# Interface substitutions in an antibody Fv directed at YtxJ

A surface that mixes charged side chains, aromatic rings and exposed backbone poses a chemical problem: a binder must cover the rings while compensating each polar group that it strips of water. Such a surface is presented by the bacillithiol system protein YtxJ of Salisediminibacterium halotolerans. All structures and binding effects described here are computed predictions, not experimental observations.

Target sequence: MKMYKLIRQDDLDAMINQHSRFLLYKNSTTCPVSTEAFEEVRSYSEEDEALPVAYLHVQEAREASDYAANYFDVRHKSPQILLVENGSCSWNASHWHITADAIRSVAEK

Starting Fv: VH: DVHLQESGPGLVKPSQSLSLTCYVTGYSITRGGQWTWIRQFPGNKLEWMGYIDHDGNTEYNPSLKNRISITRDTSKNQFFLKLNSVTAEDTASYYCAAEGREKKIFRSYWGQGTTLTVSS VL: QIVLTQSPAIMSASPGEKVTLTCSASSTVNANYVYWYQQKPGSSPKLWIYSASKLASGVPARFSGSGSGTSYSLTISSLEAEDGASYFCHQDHQGLATFGGGTKLEIK

Backbone model:
Amino acid sequence: MKMYKLIRQDDLDAMINQHSRFLLYKNSTTCPVSTEAFEEVRSYSEEDEALPVAYLHVQEAREASDYAANYFDVRHKSPQILLVENGSCSWNASHWHITADAIRSVAEK
Amino acid sequence: DVHLQESGPGLVKPSQSLSLTCYVTGYSITRGGQWTWIRQFPGNKLEWMGYIDHDGNTEYNPSLKNRISITRDTSKNQFFLKLNSVTAEDTASYYCAAEGREKKIFRSYWGQGTTLTVSS
Amino acid sequence: QIVLTQSPAIMSASPGEKVTLTCSASSTVNANYVYWYQQKPGSSPKLWIYSASKLASGVPARFSGSGSGTSYSLTISSLEAEDGASYFCHQDHQGLATFGGGTKLEIK
């Protein structure tokens, strides 16, 4: 499985401890824009050189989502993707800016 | 098709607040998107002012953040600009806009613009 | 905030000429979030190029875009009279968007 589902705060802590670089995708299950953004993230995750992708559904993982916003000091948006490097967010995008091309371009740096 | 139209008073006195409405049809502002205000000064310079997104979160141009408020009424599918303490330098054409990607095609939707003059 | 500089403010060219408009950013921007807008008098700006190099729907193939980092350009391979307009570059770096000052392209 190229994607890791997060439900609780501990799941995010595990990702931070296990991976020096990964992507965190916050999905909204009630927002149609999130459907297209999630397809872009999934498409990226299937690439051979893809970073690990963690995702959460905000509606079922609100505490983990709030924890991530506070921990990384990045205002919550949904859909939203963050590039996490050594426990810090170095890049993020939301809404229509979430594309496989954009993710790849920042992941390859 | 998404359609946006601005409405406002045309003329505002210095030190008052300007208030504008964007009427949105063809797409629900709570479904997705960043519902944006942009203004164009005499001399054609464009300035991004800020947005309200589908979740109600706002982002503002730092140069305006002490004076600007962007709000919405989801039942009417409208969003609003309020700019306080206006001066002649706020005289501009004001646009509401939204940008998005749909089926991998990026699109940009702009209203026709409404001119607002700040004059004694 | 990232400053986008378009110079000169006004450029003149004749039909059939190749025209290149430039946009310089004060710091590195993500090319996926670089846009160009065309605006004619009396109209709102229209999206012309997105992701630095992709043509918006309905834009003639004589237009192209390129660039990376701090340097971006819009090129018209063979200018036509209808191309007279103001062109604005635009970037959306991490949600804080800015516009260039624009270049007005005048047809001789």

Numbering is sequential along each chain. Binder residues are labelled heavy or light, and all others belong to the target.

In the starting model, heavy CDR2 meets the loop from Arg75 to Ser78, and heavy CDR3 reaches the helix bearing Glu36 and Glu40. Both chains contact the loop containing His95, Trp96 and His97, while light CDR1 rests on the helix around Ala102.

## 1. Heavy N57R

The predicted outcome of heavy N57R is a large loss in target engagement. Heavy Asn57, in CDR2, hydrogen-bonds to the His76 backbone, whereas the mutant cannot be placed reliably. A long cationic side chain probably suits the neighbourhood of Arg75 and Lys77 poorly. The starting design is retained.

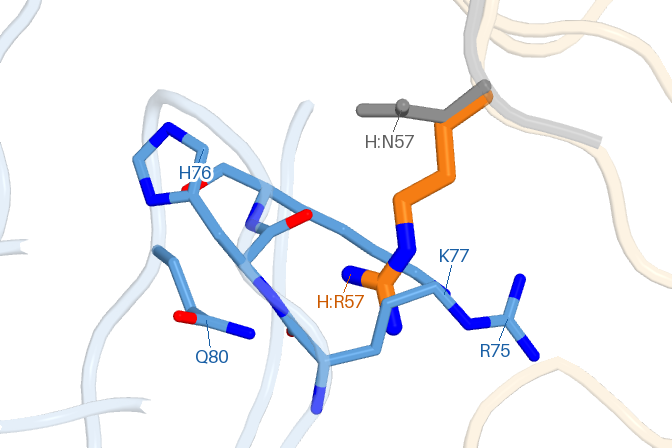
Heavy N57R, overlaid on the earlier pose near Arg75, His76 and Lys77, with the old side chain gray, the new one orange and target residues blue. Each close-up shows one of several predicted models, with close polar atoms joined by dashes; the text follows the consensus of the predictions, so the two can differ.

## 2. Heavy G33Y and K103N

Our calculations indicate that heavy G33Y with K103N disfavors complex formation relative to the start. Heavy Gly33, in CDR1, grazes His95 and Trp96, and heavy Lys103, in CDR3, grazes Glu36. The mutant has no dependable pose and is dropped. Tyrosine may crowd the site, but this pair does not separate the two effects.

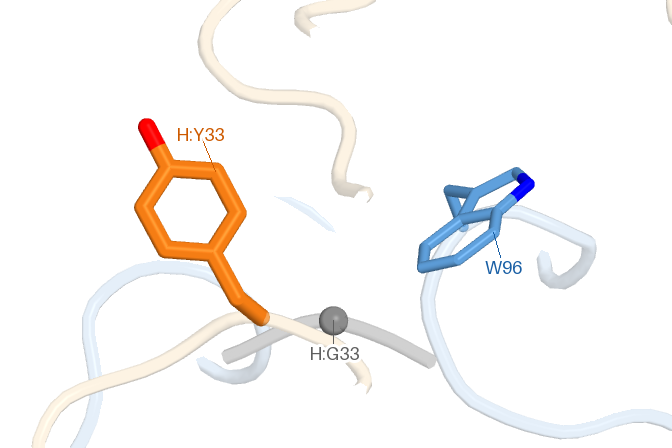
Heavy G33Y beside Trp96.

## 3. Heavy Y27V and G100V

The Fv carrying heavy Y27V and G100V falls far below the starting design in predicted binding. Originally, heavy Tyr27 in CDR1 brushes Val33, and heavy Gly100 in CDR3 brushes Trp96. Such marginal contacts hardly explain why no reliable complex emerges, so altered loop conformations may be responsible. Neither substitution is kept.

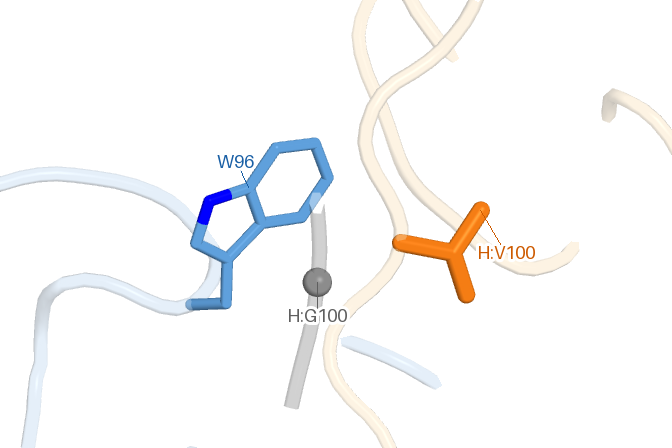
Heavy G100V beside Trp96.

## 4. Heavy G33L and E59D

Heavy G33L with E59D is expected to weaken binding. Leucine adds bulk near His95 and Trp96, while aspartate shortens the CDR2 side chain that forms a salt bridge with Arg75. Either could be costly, but the mutant's placement is too uncertain to assign new contacts. The starting design remains the best so far.

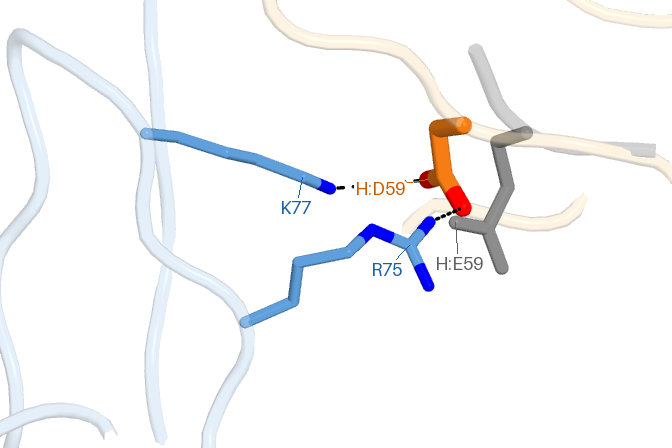
Heavy E59D with Arg75 and Lys77.

## 5. Heavy Q34E

For heavy Q34E, computed binding is about level with the best design so far. Heavy Gln34, in CDR1, lies against His95. Glutamate preserves that contact and adds a hydrogen bond to His95 and a salt bridge with Lys77.

The pose also shifts. Heavy Arg31 pairs with Glu36 and heavy Arg101 engages Trp96, but heavy CDR2 loses hydrogen bonds to Arg75 and Lys77 and packing against His95. The gains and losses appear to cancel, and the mutant is not adopted.

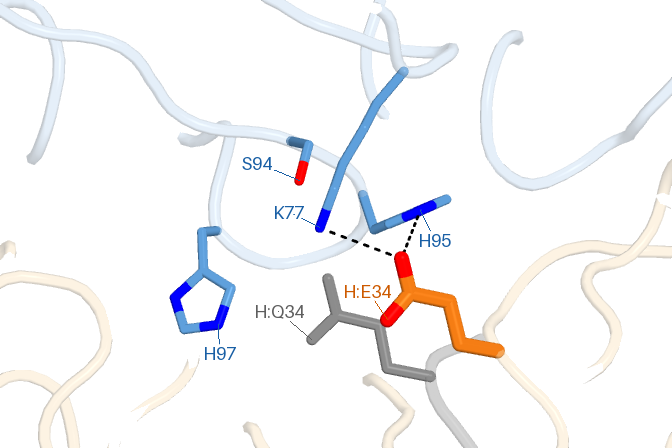
Heavy Q34E among Lys77, Ser94, His95 and His97.

## 6. Light D92Y

The modelled outcome of light D92Y is improved engagement of the target. Light Asp92, in CDR3, both touches and hydrogen-bonds to His97, and tyrosine retains the packing without that bond. Light Gln94 gains hydrogen bonds to target Asn92, and heavy Asn57 settles against Lys77, although heavy Tyr51 loses its bond to Lys77 and heavy His54 its contact with His95.

An aromatic ring plausibly covers His97 at a lower desolvation cost than a carboxylate. This mutant becomes the best design so far.

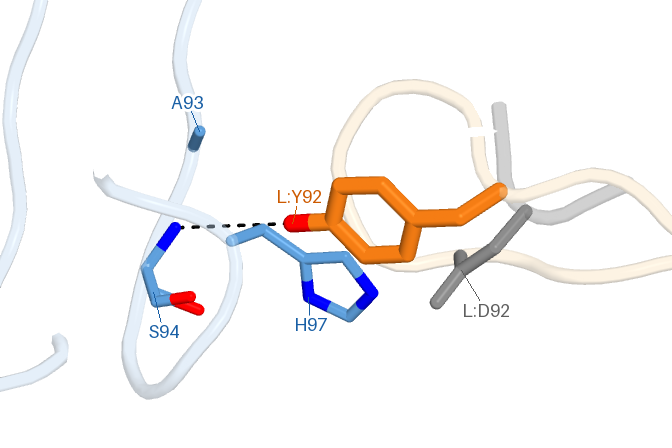
Light D92Y with Ala93, Ser94 and His97.

## 7. Heavy D55E

Our calculations indicate that heavy D55E, added to the light D92Y design, is roughly neutral toward complex formation. Either acid at this CDR2 position hydrogen-bonds to Ser78, suggesting tolerance for extra length. New contacts of heavy Tyr51 with His95 and light Gln94 with Trp91 bring no clear benefit, and aspartate stays.

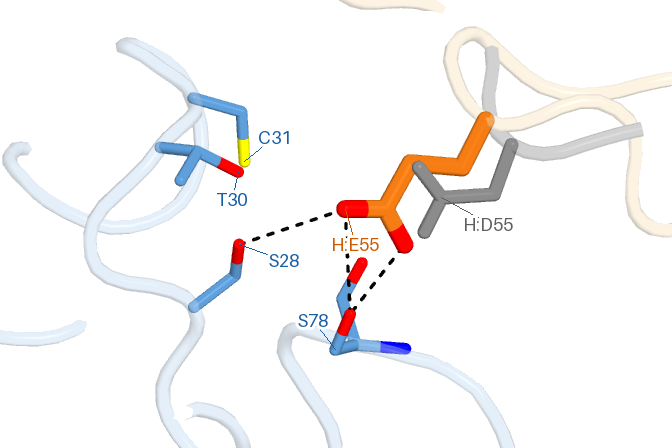
Heavy D55E near Thr30, Cys31 and Ser78.

## 8. Heavy Q34Y and light T28D

The mutant carrying heavy Q34Y and light T28D underperforms the best design so far in predicted binding. Tyrosine exchanges the glutamine's hydrogen bond to His95 for bonds to Ser94 and His97, and lies against both histidines. Elsewhere, some heavy CDR2 contacts return, but the losses include heavy Glu99 packing against Trp96 and the bond from light Gln94 to the target Asn92 backbone.

In CDR1, light Thr28 just reaches Lys109, and aspartate makes no persistent contact. The larger ring may displace its neighbours, though neither substitution is isolated. Both are discarded.

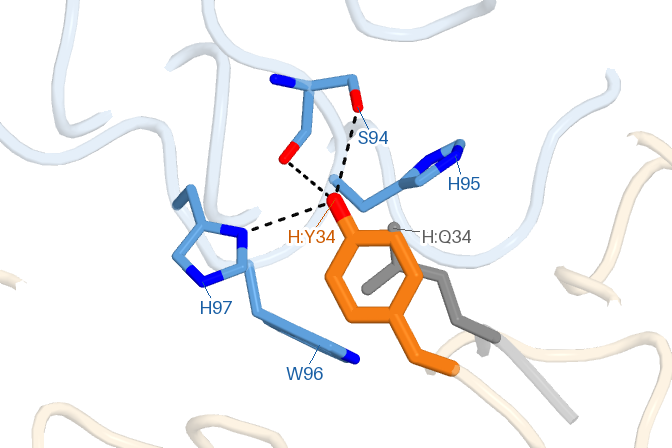
Heavy Q34Y with Ser94, His95, Trp96 and His97.

## 9. Light Y92A

Light Y92A is expected to weaken binding sharply. Alanine scarcely reaches His97, against which tyrosine rests, and light Gln94 loses its bond to the side chain of target Asn92. Recovered hydrogen bonds to Lys77 and Ser105 do not compensate. This supports a packing role for light Tyr92, which is retained.

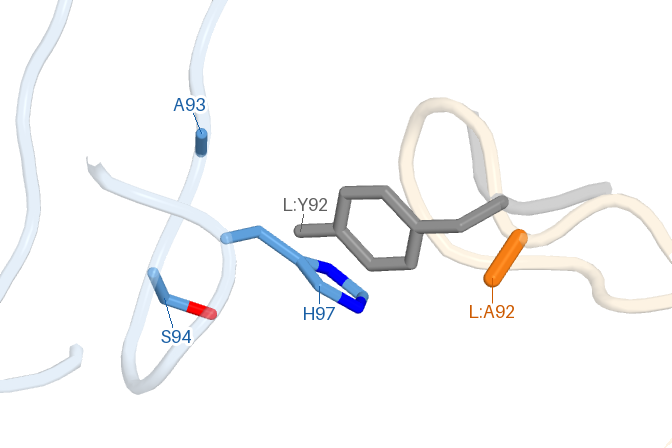
Light Y92A with Ala93, Ser94 and His97.

## 10. Heavy E59Q

For heavy E59Q, computed binding shows a large loss relative to the best design so far. In that design, heavy Glu59 forms salt bridges with Arg75 and Lys77. Glutamine is similar in size but neutral, and yields no trustworthy pose. The negative charge therefore appears important, and glutamate stays.

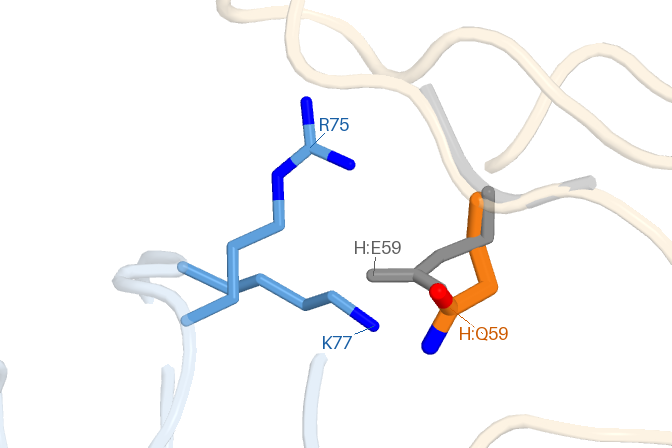
Heavy E59Q with Arg75 and Lys77.

## 11. Light N32R

The predicted outcome of light N32R is much poorer engagement. Light Asn32, in CDR1, sits against Asp101 and Ala102, whereas the mutant has no well-defined binding mode. Despite the nearby acid, arginine may be too large for this close approach to the helix. Asparagine is kept.

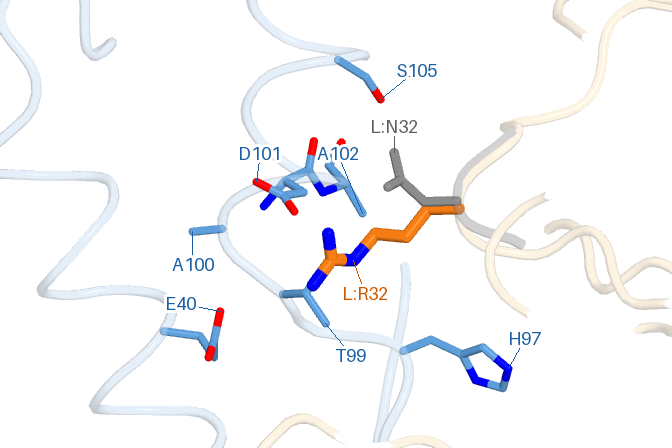
Light N32R, overlaid on the earlier pose near Asp101, Ala102 and Ser105.

## 12. Heavy K103N

Our calculations indicate that heavy K103N has little effect on complex formation. The lysine's glancing contact with Glu36 becomes a hydrogen bond from the asparagine backbone, and light Gln94 meets Trp91. Meanwhile, heavy Arg101 loses its packing against Glu40, and light Lys54 its salt bridge with Asp101.

The substitution is not carried forward. Its neutrality points to heavy G33Y as the likelier liability in mutant 2, although the backgrounds differ.

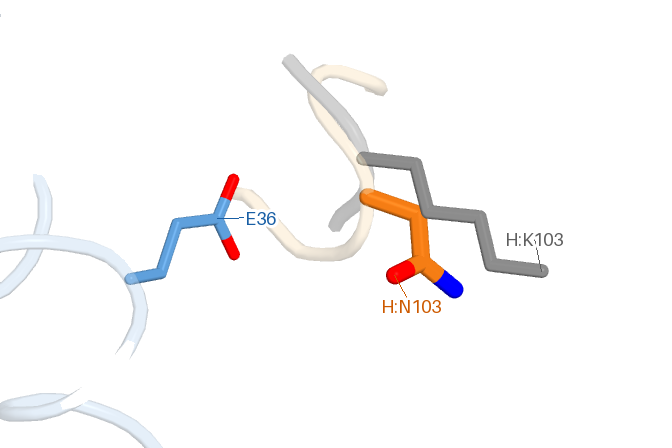
Heavy K103N beside Glu36.

## 13. Light N30P and Y92H

With light N30P and Y92H, the Fv is predicted to bind far less well than the best design so far. Light Asn30 skims Trp91, Ala102, Ser105 and Val106, and light Tyr92 covers His97. Proline may distort CDR1, and histidine offers a smaller, more polar ring. The mutant lacks a reliable pose, the effects cannot be separated, and both substitutions are dropped.

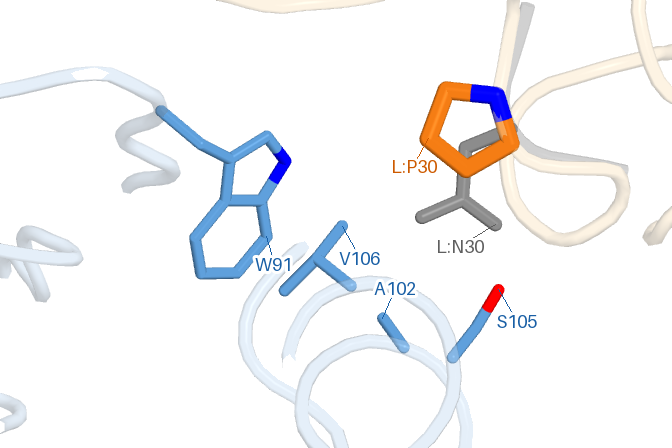
Light N30P near Trp91, Ala102, Ser105 and Val106.

## 14. Heavy G33I

Heavy G33I is expected to weaken binding. Glycine lightly touches Val33 and Trp96 in the best design so far, while isoleucine only brushes Val33. Heavy Tyr51 gains contact with His95, but heavy Arg31 loses contact with Pro32. Together with the tyrosine and leucine mutants, this suggests that the loop needs glycine's small size or backbone freedom. Glycine remains.

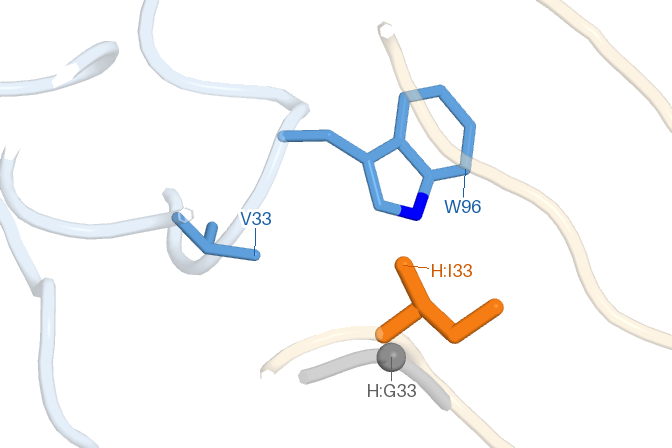
Heavy G33I with Val33 and Trp96.

## 15. Heavy Q34E and F106Y

For heavy Q34E with F106Y, computed binding shows a large gain over the best design so far. Heavy Glu34 keeps the glutamine's packing and hydrogen bond with His95 and adds a bond to His97. In CDR3, heavy Tyr106 just reaches Trp96, where phenylalanine has no stable target contact. Heavy Tyr51 also meets His95, light Gln94 meets Trp91, and light Asn30 bonds to the Ala102 backbone.

A carboxylate bridging both histidines is a plausible contributor. However, heavy Q34E alone is neutral in the starting background, and F106Y is never examined alone, so the gain cannot be assigned to either. Both are kept.

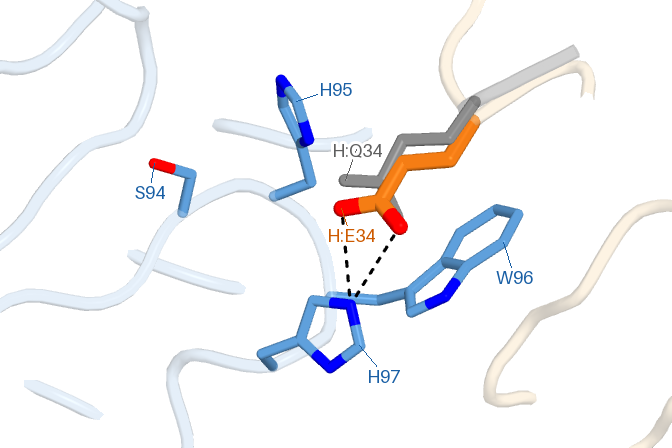
Heavy Q34E with Ser94, His95, Trp96 and His97.

## The final design and the preferences of the site

The best design overall combines light D92Y with heavy Q34E and F106Y. It has a confidently modelled interface and is predicted to bind far better than the start.

Final Fv: VH: DVHLQESGPGLVKPSQSLSLTCYVTGYSITRGGEWTWIRQFPGNKLEWMGYIDHDGNTEYNPSLKNRISITRDTSKNQFFLKLNSVTAEDTASYYCAAEGREKKIYRSYWGQGTTLTVSS VL: QIVLTQSPAIMSASPGEKVTLTCSASSTVNANYVYWYQQKPGSSPKLWIYSASKLASGVPARFSGSGSGTSYSLTISSLEAEDGASYFCHQYHQGLATFGGGTKLEIK

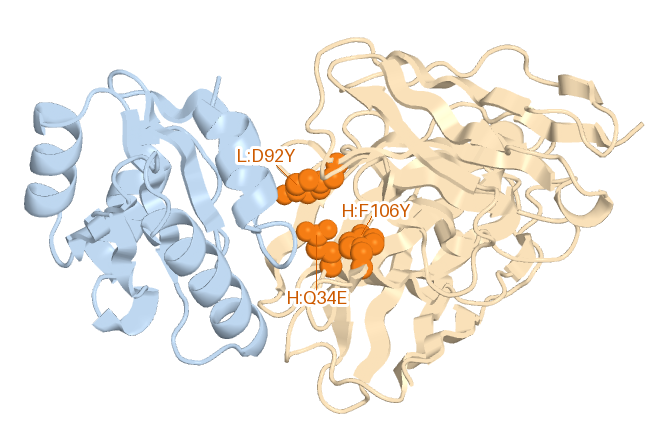
The final complex, with the target pale blue, the binder pale orange and side chains that differ from the start as orange spheres.

Around His95 and His97, the predictions favor tyrosine at light 92 for ring packing and a hydrogen-bonding glutamate at heavy 34, accompanied by heavy Tyr106. Opposite Arg75 and Lys77, they favor the negative charge of heavy Glu59 and the compact, neutral heavy Asn57, while either acid at heavy 55 serves Ser78. The final model also pairs heavy Arg101 with Glu36 and Glu40, and sets light Tyr33 and Gln94 against Trp91, although these positions are not varied.

The predictions disfavor arginine at heavy 57 or light 32, neutralizing heavy 59, removing the ring at light 92, and adding bulk at heavy 33. On the weaker evidence of paired substitutions, they also favor preserving heavy Tyr27, heavy Gly100 and light Asn30, which may maintain the shapes of the binding loops.